Side-chain recognition between a minibinder and a HicB-like antitoxin

The target is a protein from Nitrobacteraceae that contains a HicB-like antitoxin domain, of the kind found in toxin-antitoxin systems.

Target sequence: MNLRELLSIPYLLEAEAVETEPGQWLVRLSYPELPGCISEGVVIEDALKELERRRIETIVGLVETGRAPPVPRKPLAAADPLWTANDLGLSGRVAPLLGCTPGQDA

Starting minibinder, 83 residues: GAVIIAYRDKKTGKYRVLVITRDEDGNVYLELNYAKDEEEAERKVEEKEEEYGDAEVVKVKPHGLTIREFAKALPKVGVRLRR

Computed backbone of the complex, before any changes:
């Protein structure tokens, strides 16, 4: 399974929204199947980006050490995780690993 | 079921297409897609509508996505809000 496929694995989402004051909300997001993939905040756009950053960093970190992330489900075929990685400033960590695609030789 | 939320990132002016889905086993997933402009975002929304079939599309206007808008999407795919 190449890195693009690993970054396209759908993980179970846990989400909680709490109204801390009238009109003020806190959101908490996690992927319980990936240790440390949690985020929270008062701006959902930032919480979503942080969750995705942690997901990508966790998967990349495992691959860098020769390990695989959990694969509880098949990768999404139509996902484009490389755009997300680039938008989050992670292309520098991801791009070198794409050149070393294990088991993917045409 | 699925909910597709297209919103504009206020900091960059670029678009995101968020897909929240629930499979037959009741697992909920989040897919965040990048789009460089509104035209690409609309194309991705159409692609995701075709992919997921019975999807609800929520277009978020210039204020970006709020927690309330995100939270309203969760019950529509069967995810319950917890406190």
């Amino acid at each position: 399974m190449n890195l693009r496929e690993l970054l396209s694995i759908p993980y179970l989402l846990e989400a909680e929204a709490v109204e801390t004051e009238p009109g003020q909300w806190l959101v908490r997001l996690s992927y319980p199947e990936l240790p440390g993939c949690i985020s929270e905040g008062v701006v959902i756009e930032d919480a979503l980006k942080e969750l995705e950053r942690r997901r990508i960093e966790t998967i990349v970190g495992l691959v860098e050490t020769g390990r695989a992330p959990p694969v509880p489900r098949k990768p999404l075929a139509a996902a484009d995780p490389l755009w997300t990685a680039n938008d989050l400033g992670l292309s520098g960590r991801v791009a070198p690993l794409l050149g070393c695609t294990p088991g993917q030789d045409a | 079921g699925a909910v597709i939320i297209a919103y504009r990132d206020k900091k960059t002016g670029k678009y995101r297409v968020l897909v929240i889905t629930r499979d037959e086993d009741g697992n909920v997933y989040l897919e965040l897609n990048y789009a460089k402009d509104e035209e690409e975002a609309e194309r991705k929304v159409e692609e995701k509508e075709e992919e997921y079939g019975d999807a609800e599309v929520v277009k978020v206007k210039p204020h970006g996505l709020t927690i309330r808008e995100f939270a309203k999407a969760l019950p529509k795919v069967g995810v319950r809000l917890r406190r």

The site spans strands, helices and loops. The target offers a strand edge at Leu13, nonpolar surface at Val27, Leu29, Ile44 and Leu48, and a charged helical stretch bearing Glu45, Asp46, Lys49 and Glu52. Another target helix supplies Trp83 and Asp87. The starting binder meets these with three strands, loops and its second helix.

All structures and binding effects described here are computed, not measured. Each mutant is made from, and compared with, the baseline, meaning the best design so far. Substitutions are always in the binder, and target residues are identified as such.

1. Leu65→His is strongly disfavored by the calculation. The loop leucine rests against target Ile44 while its backbone hydrogen-bonds to target Glu45. The mutant cannot be placed reliably, so its contacts are unknown, but a polar ring is plausibly a poor partner for isoleucine.

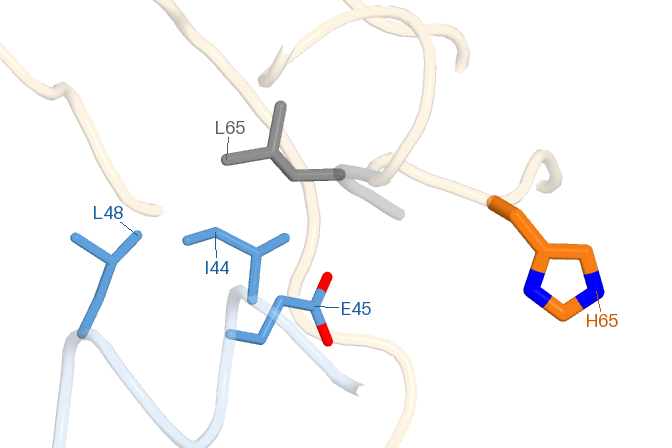
Leu65→His, overlaid on the baseline pose near target Ile44, Glu45 and Leu48, with the old side chain gray, the new one orange and target residues blue. Only one of the repeated predictions is pictured each time, with dashes for its possible hydrogen bonds; the text counts only contacts that most of the models share.

2. Thr12→Asp with Tyr34→Phe outperforms the baseline in silico, and both are carried forward. In its loop, Thr12 has no lasting partner, whereas Asp12 forms a salt bridge with target Lys49. On the third strand, Phe34 keeps the tyrosine's contacts with target Trp83 and Asp87. Binder Asp9 and Lys11 also settle against target Glu45 and Asp46, respectively. Improved charge pairing is an attractive explanation, although either substitution could contribute.

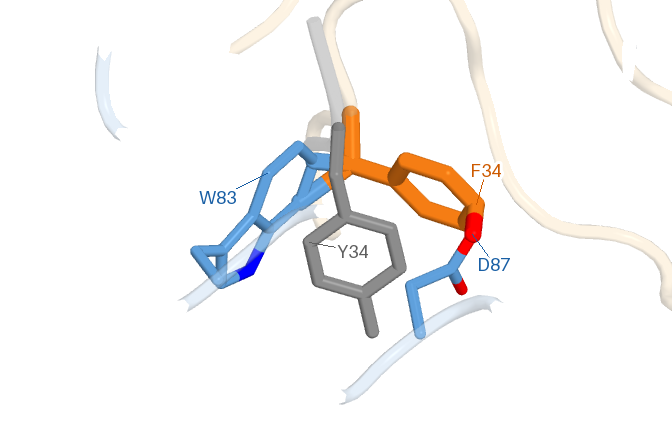
Tyr34→Phe beside target Trp83 and Asp87.

3. Ile67→Leu leaves predicted binding essentially unchanged, and the baseline stands. From the second helix, isoleucine reaches target Trp25, Val27, Val42 and Ile44, while leucine retains only Val27. Keeping a nonpolar side chain of equal size may be enough in this setting.

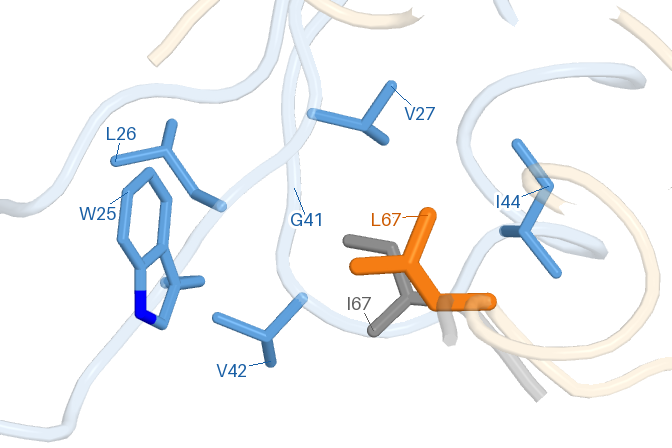
Ile67→Leu among target Trp25, Val27, Val42 and Ile44.

4. Val77→Ile gives a better predicted binder and becomes the baseline. Neither side chain at this second-helix position makes a persistent target contact. Elsewhere, binder Arg82 gains packing against target Glu16, and binder Ile67 loses target Trp25. The benefit may be indirect; the contacts do not establish its cause.

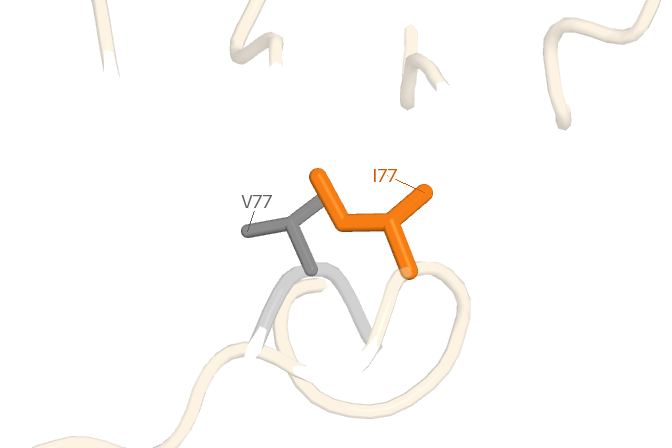
Val77→Ile, with no target residue near enough to be drawn.

5. With Tyr7→Trp, predicted binding is weaker. The first-strand tyrosine lies against target Glu45. Tryptophan keeps that contact, adds a hydrogen bond to it and reaches target Leu48, but binder Asp9 loses its packing against the same glutamate. The larger ring may disturb its neighbors more than its new contacts repay.

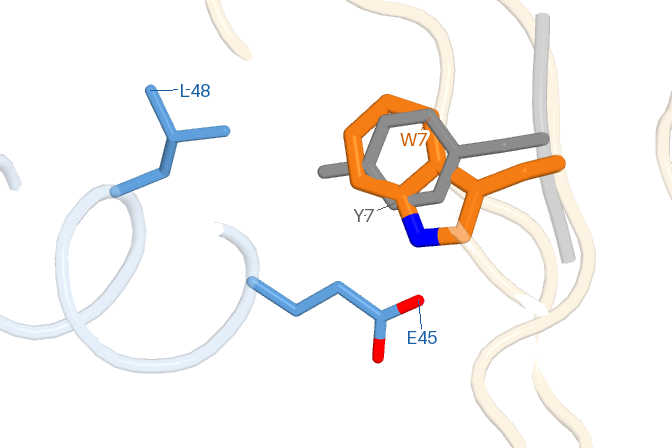
Tyr7→Trp beside target Glu45 and Leu48.

6. Glu31→Asp with Arg82→Lys underperforms in silico. Both acids touch target Leu76. Near the binder's C-terminus, Arg82 forms a salt bridge with target Glu16 and pairs its backbone with target Ala17, whereas Lys82 meets target Val18 and pairs with Glu19. Charge is conserved, yet the backbone pairing shifts, which may account for part of the loss.

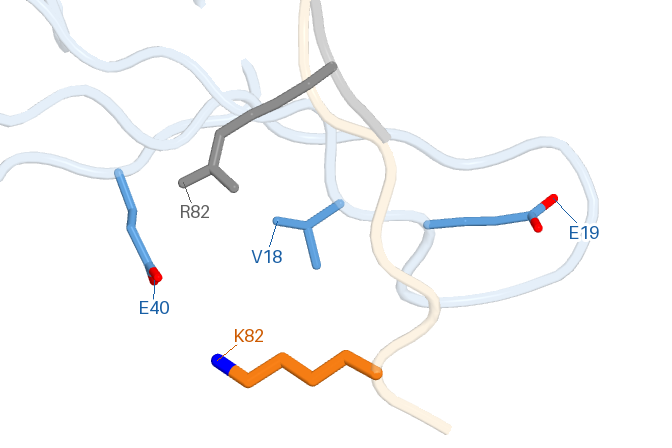
Arg82→Lys near target Val18, Glu19 and Glu40, with the baseline binder overlaid on the new pose.

7. Glu31→Tyr with Gly64→Lys yields a much poorer predicted binder. Tyr31 keeps target Leu76 and adds Pro10, while loop position 64 only grazes target Glu45 in either form. The backbone hydrogen bond from binder Lys10 to that glutamate disappears, along with some third-strand packing. Added bulk or lost glycine flexibility could be responsible.

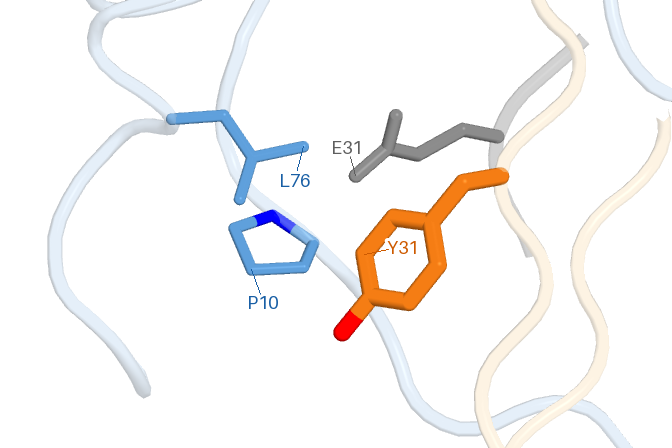
Glu31→Tyr beside target Pro10 and Leu76.

8. The calculation heavily disfavors Tyr29→Arg with Leu32→Phe. On the baseline's third strand, Tyr29 covers target Pro10, Tyr11, Leu12 and Arg73, and Leu32 fits against target Leu48, Lys49 and Glu52. No dependable arrangement emerges for the mutant, so repulsion between arginines and crowding by phenylalanine remain conjectures.

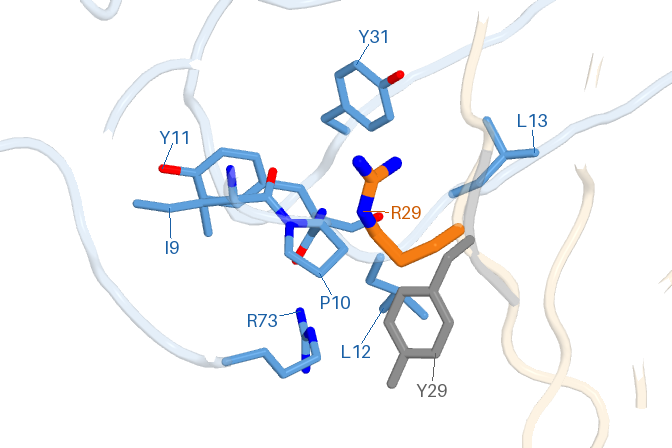
Tyr29→Arg, overlaid on the baseline pose near target Pro10, Tyr11, Leu12 and Arg73.

9. For Tyr29→Gln with Ile67→Leu, predicted binding is much weaker. Gln29 retains target Pro10 and Arg73 but gives up Tyr11 and Leu12, while Leu67 exchanges target Val42 for Trp25. Leucine alone is tolerated on an earlier baseline, so suspicion falls on the loss of the broad aromatic face, though a joint effect is possible.

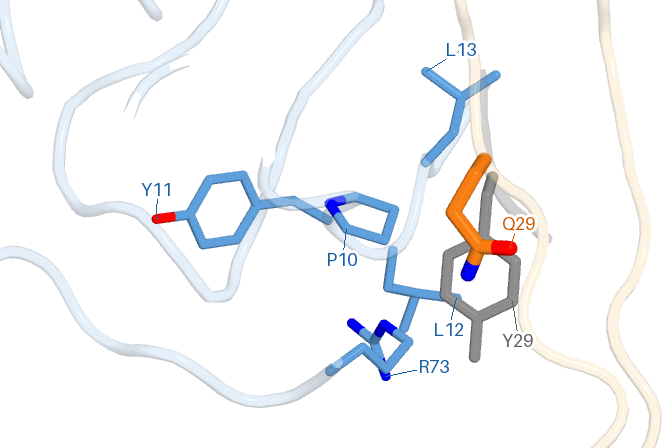
Tyr29→Gln beside target Pro10, Tyr11, Leu12 and Arg73.

10. Leu18→Trp with Phe70→Leu underperforms by a wide margin in silico. On the second strand, Trp18 extends beyond the leucine's partner, target Leu48, to Lys49 and Glu52. On the second helix, Leu70 keeps target Ile44 but loses Leu29. The binder shifts on the target, suggesting that redistributing nonpolar volume spoils the fit.

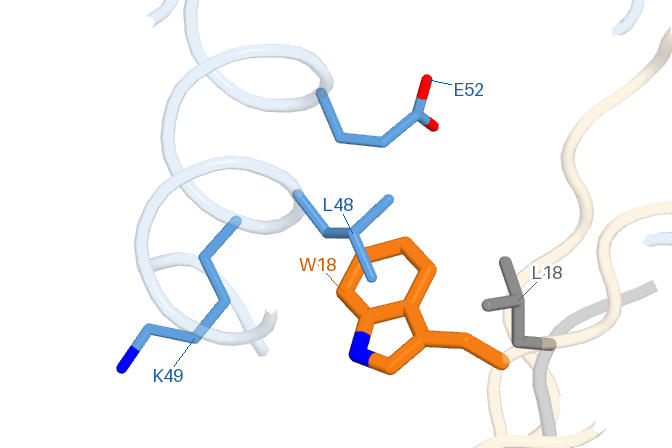
Leu18→Trp beside target Leu48, Lys49 and Glu52.

11. Lys10→Asn with Leu81→Asp is a far poorer predicted binder. Position 10 keeps its backbone hydrogen bond to target Glu45. Leu81 lies across target Ala15, Glu16 and Ala17, whereas Asp81 leaves that surface and sits near the like-charged target Glu19. Binder Arg82 and Arg83 lose contacts too, consistent with an acid unsettling the tail beside an acidic strand.

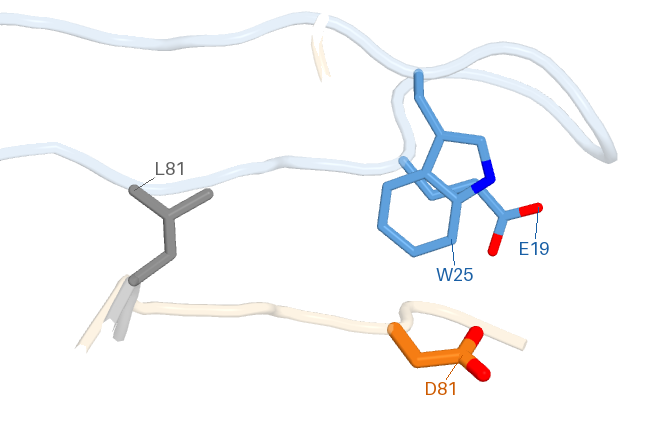
Leu81→Asp near target Glu19 and Trp25, with the baseline binder overlaid on the new pose.

12. Asp12→Thr with Phe34→Tyr is sharply disfavored by the calculation. Restoring the starting residues removes position 12's salt bridge to target Lys49, and Tyr34 holds target Trp83 but no longer Asp87. The reversal supports the value of the pair from mutant 2 without separating its members.

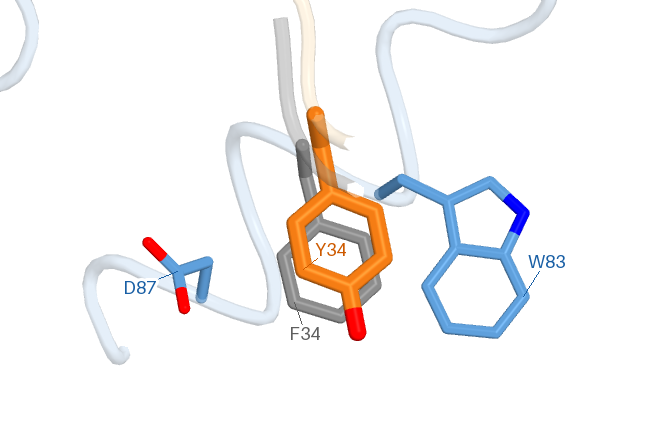
Phe34→Tyr beside target Trp83 and Asp87.

13. Leu30→Ala with Ile67→Leu makes predicted binding far weaker. On the third strand, Leu30 spans target Leu13 and Glu52, but alanine reaches only the former. Leu67 lacks the contact with target Val42, and binder Leu32 loses target Lys49. Thinner packing at several points is a likely cause.

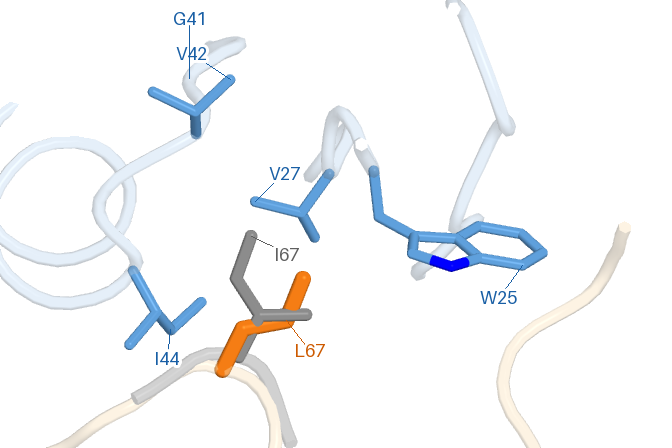
Ile67→Leu near target Trp25, Val27, Val42 and Ile44.

14. In silico, Asp9→Tyr with Phe34→His greatly underperforms. Tyr9 touches target Glu45 and Lys49 and hydrogen-bonds to target Asp46, but the salt bridges to that lysine from binder positions 9 and 12 both vanish. His34 keeps the phenylalanine's partners with a more polar ring. Lost charge pairing probably contributes.

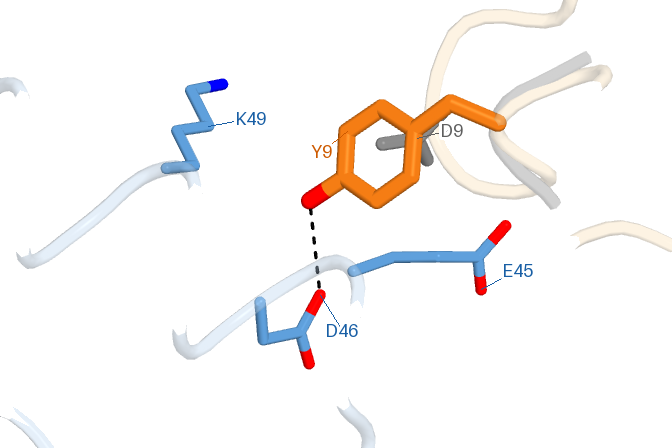
Asp9→Tyr beside target Glu45, Asp46 and Lys49.

15. Leu32→Asn with Phe70→Arg produces a much poorer predicted binder. The baseline side chains cover nonpolar surface, Leu32 at target Leu48 and Phe70 at target Leu29 and Ile44. The mutant's placement is too uncertain to assign contacts, but burying an amide and a charge there would presumably be costly.

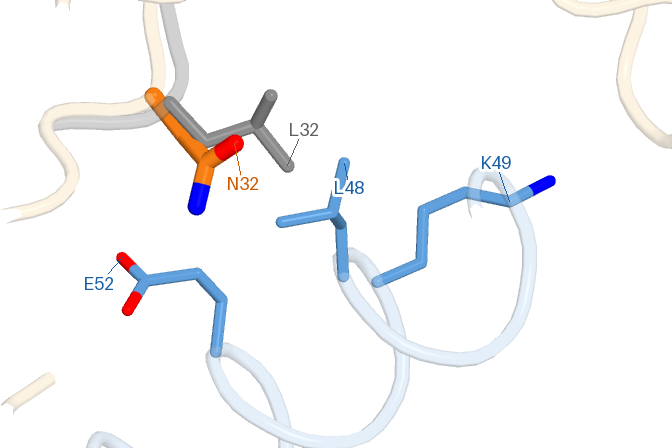
Leu32→Asn, overlaid on the baseline pose near target Leu48, Lys49 and Glu52.

16. The calculation strongly disfavors Asp9→Gly. Aspartate pairs with target Lys49 despite lying against the like-charged target Glu45, which glycine merely brushes. Relief of that repulsion apparently fails to offset the missing salt bridge, and glycine may also loosen the first strand.

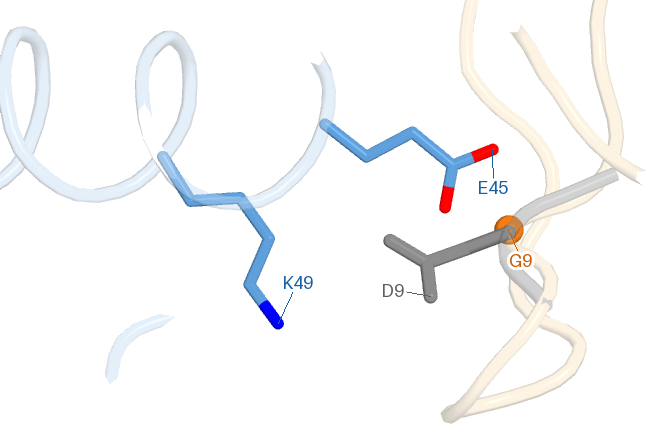
Asp9→Gly beside target Glu45 and Lys49.

17. With Ile20→Phe, predicted binding is much weaker. The second-strand isoleucine scarcely reaches target Leu13, and phenylalanine makes fuller contact. However, binder Lys10, Lys11 and Asp12 each lose an interaction with the charged target helix. The ring may fill local space at the expense of the loop's alignment.

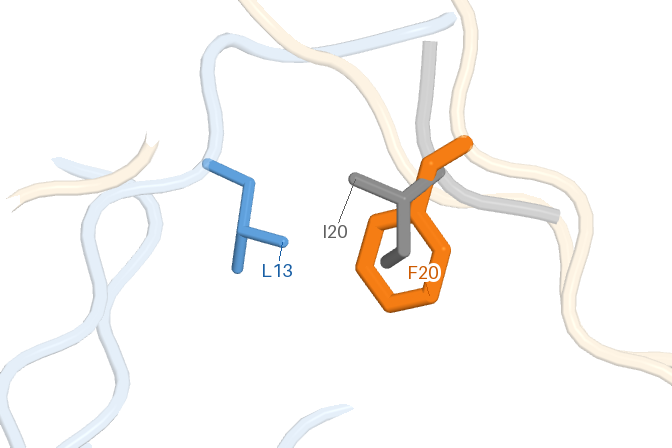
Ile20→Phe beside target Leu13.

18. Tyr7→Trp with Ile67→Leu underperforms severely in silico. Trp7 again adds a hydrogen bond to target Glu45, and Leu67 trades target Val42 for Trp25. Binder Asp9 and Lys11 lose packing, and Asp12 loses its salt bridge. The penalty exceeds that of tryptophan alone, suggesting that tolerance of Leu67 depends on context.

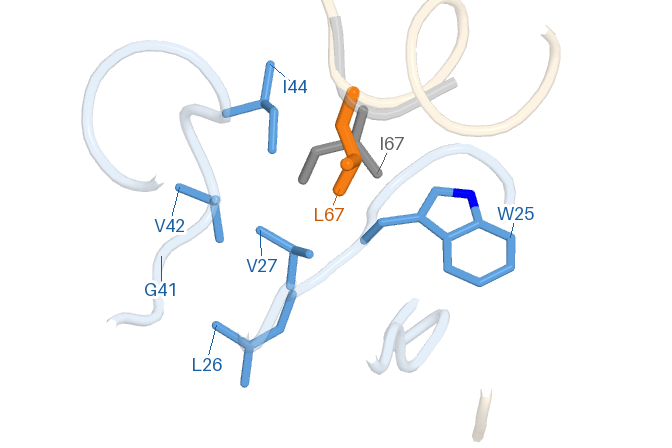
Ile67→Leu alongside target Trp25, Val27, Val42 and Ile44.

The best design is mutant 4, which carries Thr12→Asp, Tyr34→Phe and Val77→Ile. It is a far better predicted binder than the starting design, and its interface is modelled with confidence.

Final sequence: GAVIIAYRDKKDGKYRVLVITRDEDGNVYLELNFAKDEEEAERKVEEKEEEYGDAEVVKVKPHGLTIREFAKALPKIGVRLRR

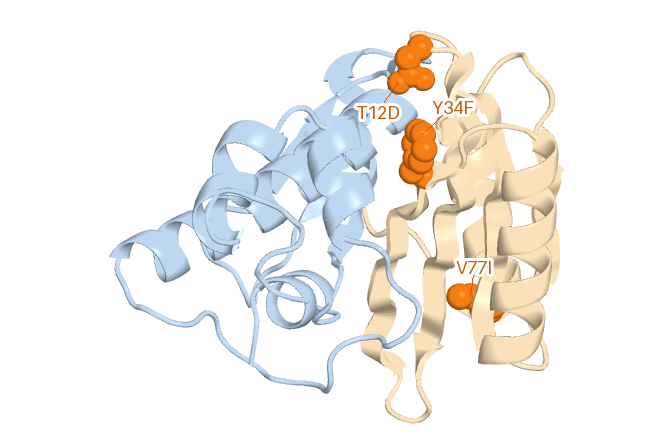
The final complex, with the target pale blue, the binder pale orange and side chains that differ from the start as orange spheres.

The predictions favor a binder that combines closely fitted nonpolar packing with complementary charges. Its third strand pairs with the backbone of target Leu13 through Val28 and presents aromatic rings at 29 and 34 and leucines at 30 and 32. Binder Leu18 covers target Leu48, while the nonpolar Leu65, Ile67 and Phe70 gather around target Ile44. Isoleucine is preferred to valine at 77, despite lacking a steady target contact.

Among charged positions, the calculation favors acids at 9 and 12 for target Lys49, lysine at 11 for target Asp46, and bases at 14 and 16 for target Asp87. In the tail, nonpolar Leu81 lies along the target strand, with Arg82 and Arg83 pairing with target Glu16 and Glu19. Many of these preferences rest on paired substitutions or modelled contacts alone. The clearest things to avoid are histidine at 65, glycine at 9 and bulkier aromatic side chains at 7 or 20, where a new local contact comes with losses elsewhere and weaker predicted binding.